Substitutions in a minibinder against an archaeal nucleotidyl transferase domain

The target was an archaeal polymerase nucleotidyl transferase domain-containing protein.

Target sequence: MRFSTVLLRIVQRKEEIFRNYREYGRRLKEAFREVLGDGGVRVIIFGSVVRGNYSPLSDLDVLVVSRRAGEVRYGETVERVEEKLGERLVGVEFHLVTPEVFEGWYRKFLDVYEEV

Starting binder sequence: QEKEEIKKKKKKLSKRLKKVMKKALKSDKIDDDEYRKFRKFRDQIEIILEEEPVDIDILKLLKEFEEFLKKFLKLLKQ

Folding the sequences together gives this model.
């Protein structure tokens, strides 16, 4: 009784994604390329999941770099990607940025990461 | 009896979630961080709507989700 059933299910869904993050990364790259109409999309996974020290409170941090990032609505884009995959990506935090924002902000803060 | 109350609250929550989702997708009143927060709650709400209730505190949780959606809807309408 100590844990909510909802919390347990959230943890289970996140764990499935976190343990398979490379495969999810490949599927995400394909989906974002299609949704954004940008074959040059880069997908970079970073943070505690890649480092291997995640907790139930962690997120899977996914950086999506595209020249189209400034031209689209964030919510609609993520929704279309989830529709293409056929599932909610529970525990996945998307950062949709232009190459300029990536080079100007994210690159210098990335410590442990894996590009898909 | 408690089962009927849970069903009623889930139905109300489902309706409100659909309304909030429709507005959130098209809103320019919220930034990416606010949408990410909404997404996390949306995922939790969708899970609770799918699950058979075995949680003693399910009614409290449904109330908290309903309050979140009400507040977020006000943000979307500003």
């Amino acid at each position: 009784m100590r844990f909510s059933t909802v919390l347990l299910r959230i943890v289970q869904r996140k764990e499935e994604i976190f343990r398979n993050y490379r495969e999810y990364g490949r599927r995400l790259k394909e989906a974002f390329r299609e949704v954004l109409g940008d074959g040059g999309v880069r997908v970079i996974i970073f943070g505690s999941v890649v480092r291997g020290n995640y907790s139930p409170l962690s997120d899977l941090d996914v950086l999506v770099v595209s020249r189209r990032a400034g031209e689209v609505r964030y919510g609609e884009t993520v929704e279309r990607v989830e529709e293409k995959l056929g599932e909610r990506l529970v525990g996945v935090e998307f950062h949709l940025v232009t190459p300029e924002v990536f080079e100007g902000w994210y690159r210098k803060f990335l410590d442990v990461y894996e590009e898909v | 009896q408690e089962k009927e109350e849970i069903k009623k609250k889930k139905k109300k929550l489902s309706k409100r979630l659909k309304k909030v989702m429709k507005k959130a997708l098209k809103s320019d009143k919220i930034d990416d961080d606010e949408y990410r927060k909404f997404r996390k709650f949306r995922d939790q709400i969708e899970i609770i709507l799918e699950e058979e209730p075995v949680d003693i505190d399910i009614l409290k949780l449904l109330k908290e989700f309903e309050e979140f959606l009400k507040k977020f809807l006000k943000l979307l309408k500003q």

All structures and binding effects here were predicted by a model, and none is an experimental finding.

The first round changed binder aspartate 32 to glutamate, which the model said likely had no effect on binding. Both side chains rested against target Tyr74, so the extra methylene seemed to add little. The starting design remained the current lead.

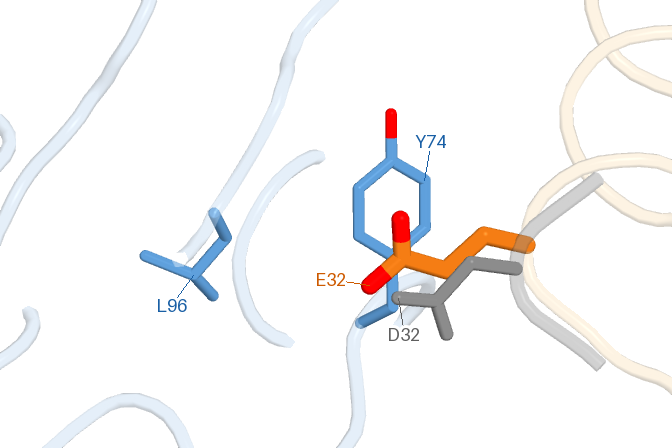
Aspartate 32 to glutamate near target Tyr74 and Leu96, with the old side chain gray, the new one orange and target residues blue. Here and below, any dashes link polar atoms that lie close in one sampled model; the discussion ignores those that don't recur across predictions.

With methionine 21 to arginine and lysine 40 to arginine, the predicted verdict was no change, and neither was kept. Arg21 in the first helix gained a salt bridge to target Glu79 but sat near the like-charged target Arg88. Arg40 in the second helix lost the lysine's bridge to target Asp59. Gains and losses may have cancelled.

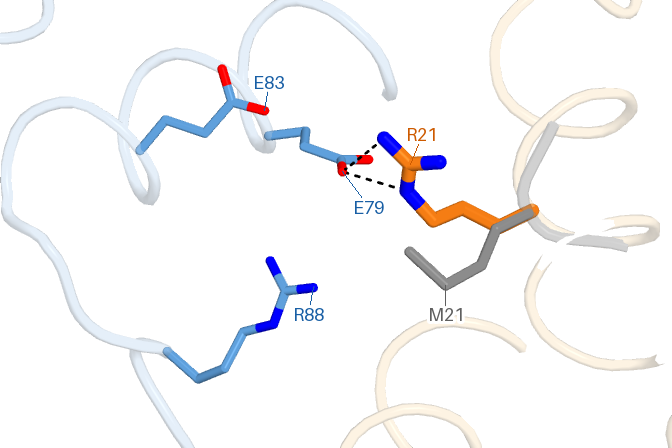
Methionine 21 to arginine, with target Glu79, Glu83 and Arg88.

The model suggested that arginine 42 to methionine with glutamate 46 to asparagine greatly hindered recognition. On the second helix, Arg42 had formed salt bridges with target Glu79 and Glu82, and Glu46 with target Arg88. The neutral replacements only grazed Arg88. Losing this charge network probably explained the drop, though neither substitution was tested alone.

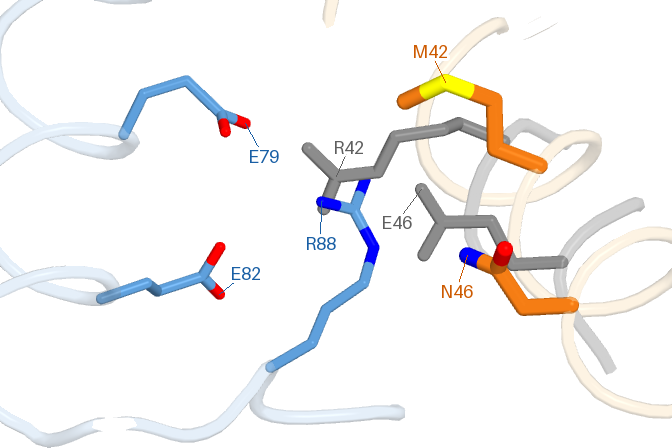
Arginine 42 to methionine and glutamate 46 to asparagine, with target Glu79, Glu82 and Arg88.

Aspartate 28 to glutamate with lysine 40 to leucine placed far below the current lead in predicted binding. Loop position 28 only brushed target Arg73 in either form, while Leu40 gave up the bridge to target Asp59 and found no stable partner. Arg40 had lost that bridge without evident cost, so positive charge here may have mattered more than the particular pairing.

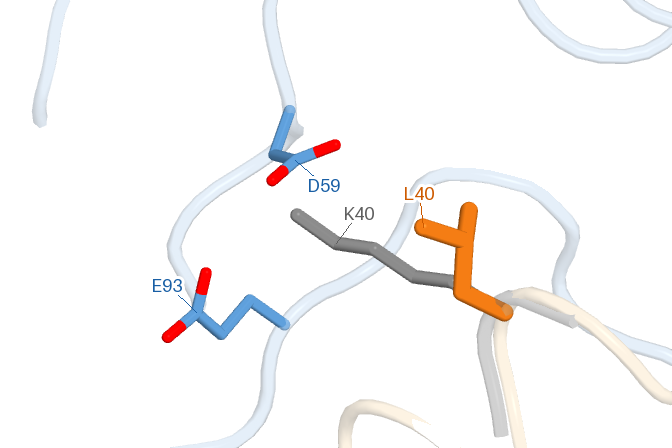
Lysine 40 to leucine, with target Asp59 and Glu93.

Relative to the current lead, arginine 36 to glutamine gave an equivalent predicted binder and was not adopted. This second-helix arginine had made a salt bridge with target Glu93 and a hydrogen bond to the backbone of target Phe94. Glutamine still lay against Glu93 and hydrogen-bonded to target Tyr74, which apparently sufficed.

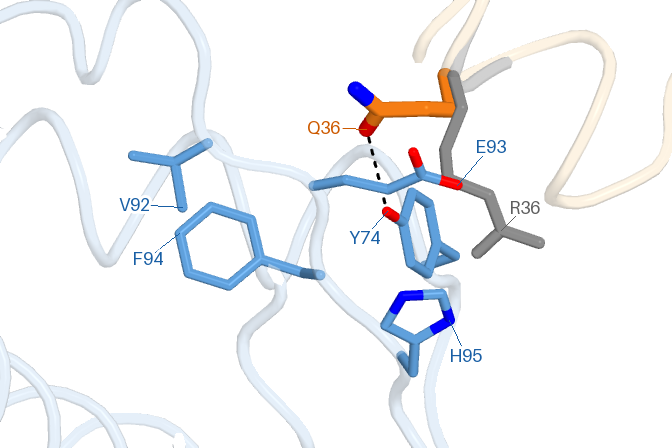
Arginine 36 to glutamine, with target Tyr74, Glu93, Phe94 and His95.

According to the model, aspartate 28 to tyrosine with lysine 40 to tyrosine likely diminished binding sharply. Tyr28 made fuller contact with target Arg73, but Tyr40 lost the bridge to target Asp59 and made no lasting contact. Removing the positive charge at 40 again looked costly, although position 28 had changed both times and could not be cleared.

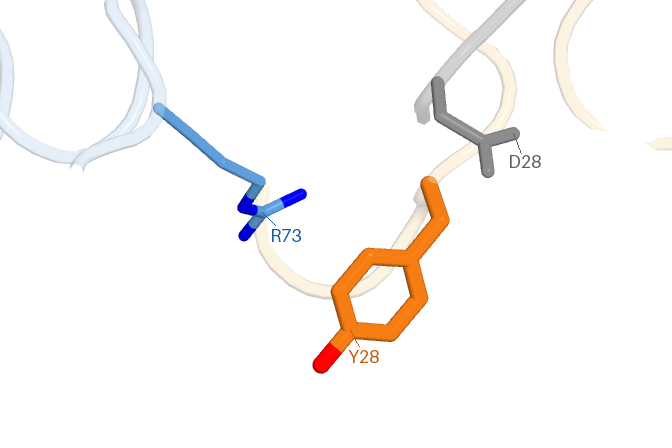
Aspartate 28 to tyrosine, with target Arg73.

When methionine 21 to glutamine and arginine 39 to methionine were introduced, the computed verdict was no change, and the current lead stood. Position 21 stayed marginal to the interface. On the second helix, Met39 kept contact with target Val78 but lost the arginine's contact with target Phe94, its bridge to Glu82 and its hydrogen bonds to the Leu89 and Val92 backbones. The contacts did not explain why this cost so little.

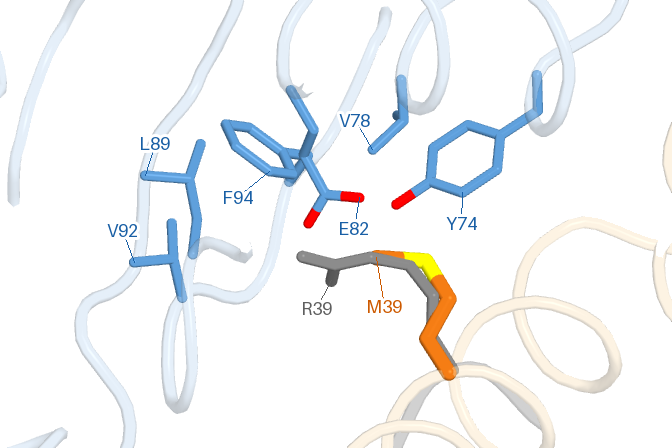
Arginine 39 to methionine, with target Val78, Glu82, Leu89, Val92 and Phe94.

The model indicated that arginine 42 to glutamine with isoleucine 47 to valine severely hindered recognition. Val47, late in the second helix, kept the isoleucine's contacts with target Arg9, Ile10 and Arg13 and added Val6. Gln42 lost the bridges to target Glu79 and Glu82, and binder Arg39 lost its hydrogen bonds to the target backbone, as it had with Met42. This made position 42 the likelier cause.

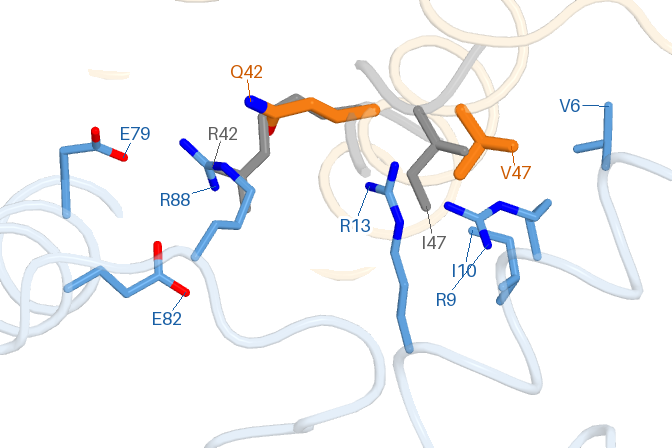
Arginine 42 to glutamine and isoleucine 47 to valine, with target Arg9, Ile10, Arg13, Glu79 and Glu82.

Isoleucine 47 to tyrosine with proline 53 to lysine placed above the current lead in predicted binding, and both were carried forward. Tyr47 met the same target residues, Arg9, Ile10 and Arg13, where an aromatic ring could plausibly cover more surface and lie well against arginines. In the following loop, Lys53 only skimmed target Thr5, though replacing proline may have freed the backbone, and binder Glu51 now reached target Val6. The credit could not be divided.

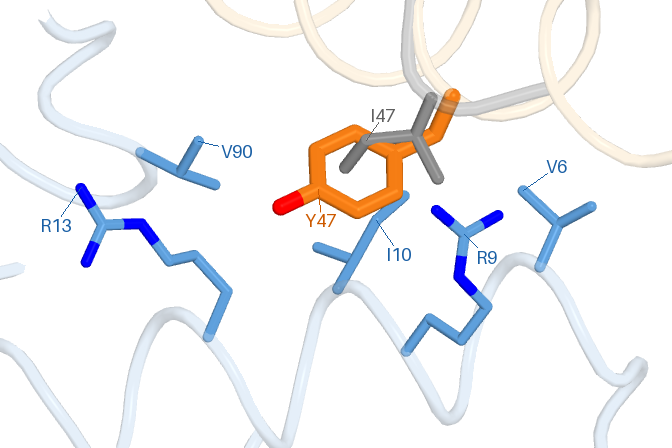
Isoleucine 47 to tyrosine, with target Arg9, Ile10 and Arg13.

Against this new lead, glutamate 46 to glutamine with tyrosine 47 to lysine made a much poorer predicted binder. The model could not place it reliably, so its contacts were unknown. The pair removed the acid that had met target Arg88 and put a positive charge where the ring had met target Arg9 and Arg13, suggesting lost attraction and added repulsion.

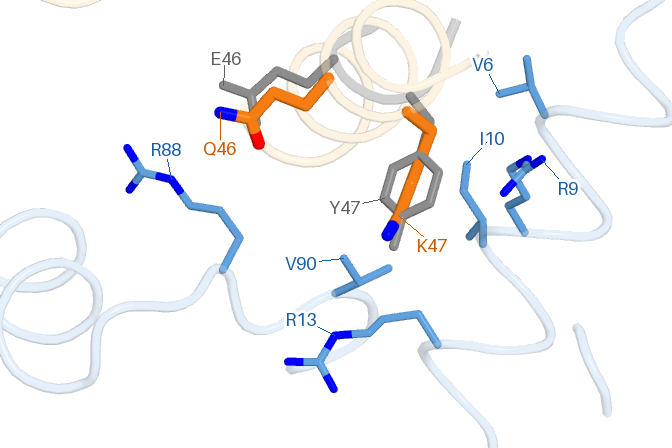
Glutamate 46 to glutamine and tyrosine 47 to lysine, with target Arg9, Arg13 and Arg88.

From what the model said, arginine 39 to phenylalanine with glutamate 51 to tyrosine likely diminished binding by a wide margin. Phe39 lay against target Gly75 and Val78, without the arginine's bonds to Glu82 and Val92. Tyr51 contacted target Thr5 and Val6 but lost the salt bridge to Arg9. Since Met39 had been tolerated, the rigid ring at 39 or the missing acid at 51 was a likelier cause than the lost arginine alone.

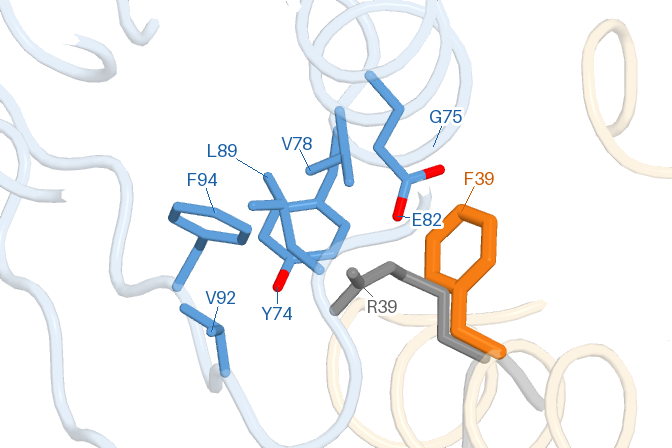
Arginine 39 to phenylalanine, with target Gly75, Val78, Glu82 and Val92.

For lysine 53 to arginine, the predicted verdict was no change, and the lysine stayed. Both residues hardly reached target Thr5, consistent with a loop position at the edge of the interface.

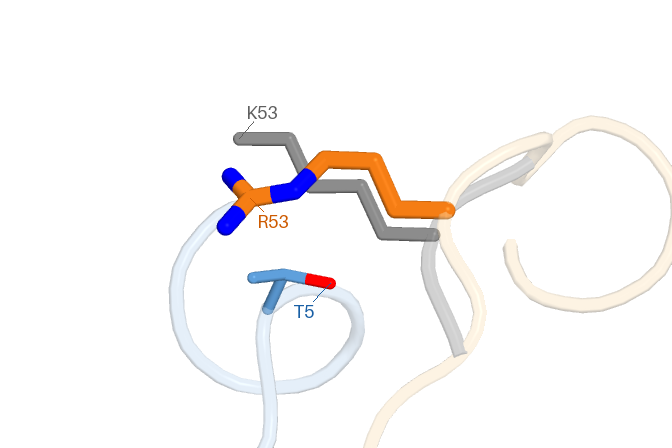
Lysine 53 to arginine, with target Thr5.

The model suggested that glutamate 46 to isoleucine with glutamate 51 to lysine strongly hindered recognition, and it found no dependable binding arrangement. The two acids had paired with target Arg88 and Arg9, respectively. Isoleucine could not form a salt bridge, and lysine would be expected to repel Arg9, so either could have contributed.

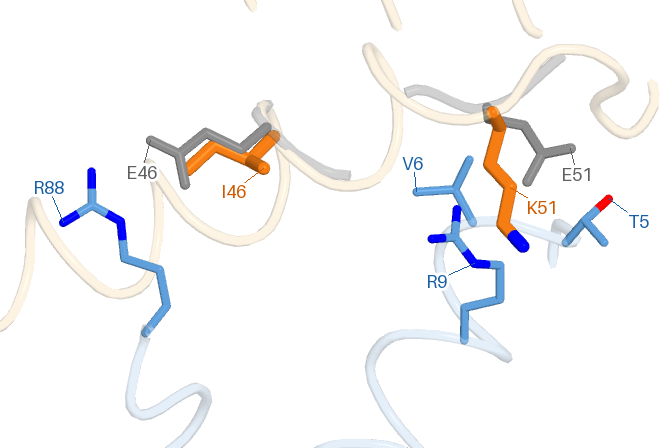
Glutamate 46 to isoleucine and glutamate 51 to lysine, laid onto the earlier design's pose, with target Arg9 and Arg88.

Aspartate 55 to valine placed far below the current lead in computed binding. This loop aspartate had hydrogen-bonded to the backbone of target Thr5, at the start of a helix, where exposed amide groups often welcome an acidic side chain. Valine could not accept that bond and made only glancing contact. The bond may not have been the whole story, since this residue's contacts varied among well-ranked designs.

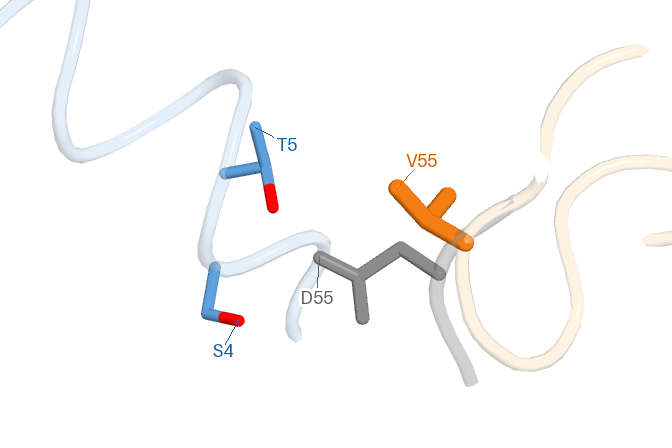
Aspartate 55 to valine, with target Ser4 and Thr5.

Compared with the current lead, leucine 61 to methionine made a better predicted binder and was carried forward. In that lead, the third-helix leucine had scarcely touched target Ser4, whereas methionine settled against target Val6 and Leu7. Its longer, flexible chain probably reached this hydrophobic patch more easily. Elsewhere, binder Tyr35 gained a hydrogen bond to target Glu79, while binder Arg36 lost its bridge to target Glu93.

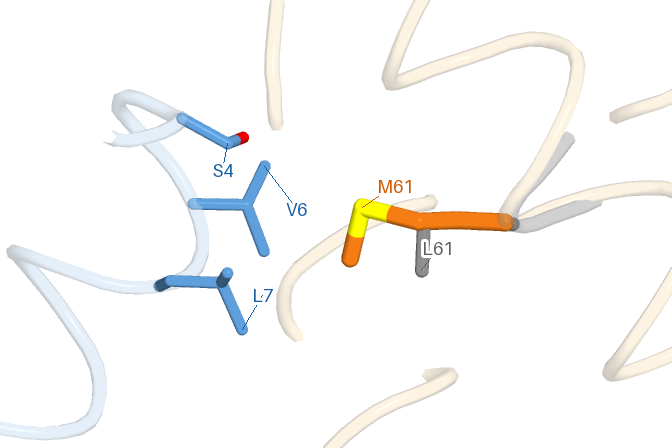
Leucine 61 to methionine, with target Ser4, Val6 and Leu7.

The model said that aspartate 43 to isoleucine with glutamine 44 to leucine likely diminished binding, and the pair was dropped. On the second helix, Ile43 kept contact with target Val90 but lost the salt bridge to target Arg88. Leu44 touched target Ile10 more lightly than glutamine had. The added hydrophobicity apparently brought no packing to offset the lost charge pair.

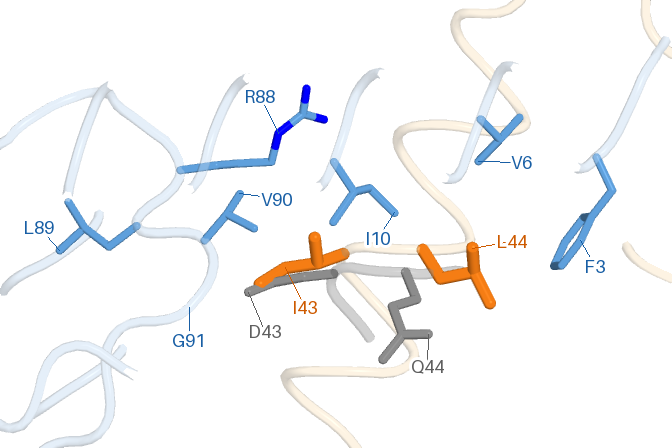
Aspartate 43 to isoleucine and glutamine 44 to leucine, with target Ile10, Arg88 and Val90.

The best design overall carried isoleucine 47 to tyrosine, proline 53 to lysine and leucine 61 to methionine. It ranked above the start in predicted binding, with a confidently modelled interface.

Final binder sequence: QEKEEIKKKKKKLSKRLKKVMKKALKSDKIDDDEYRKFRKFRDQIEYILEEEKVDIDILKMLKEFEEFLKKFLKLLKQ

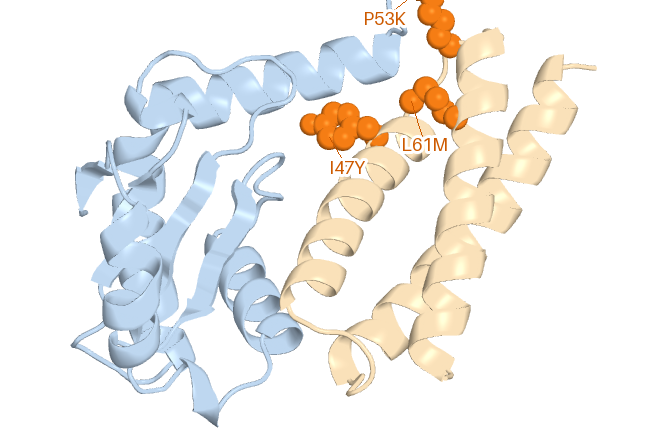
The final complex, with the target pale blue, the binder pale orange and the side chains that differ from the start as orange spheres.

The predictions favored a second helix whose charges complemented the target: binder Arg42 facing target Glu79 and Glu82, binder Asp43 and Glu46 facing target Arg88, and a positive residue at 40 near target Asp59 and Glu93. In the following loop, they favored Glu51 beside target Arg9 and aspartate at 55. Apart from position 55, these preferences were inferred from paired substitutions. For packing, the predictions favored methionine at 61 against target Val6 and Leu7, and tyrosine at 47 across target Arg9, Ile10 and Arg13, the latter introduced together with Lys53.

Binder positions 21, 32, 36 and 53 tolerated the alternatives tried, and 39 accepted methionine in one pairing. The predictions argued against neutralizing positions 40, 42, 43 or 46, putting lysine at 47 or 51 opposite the target's arginines, and trading the acids at 51 and 55 for hydrophobic side chains.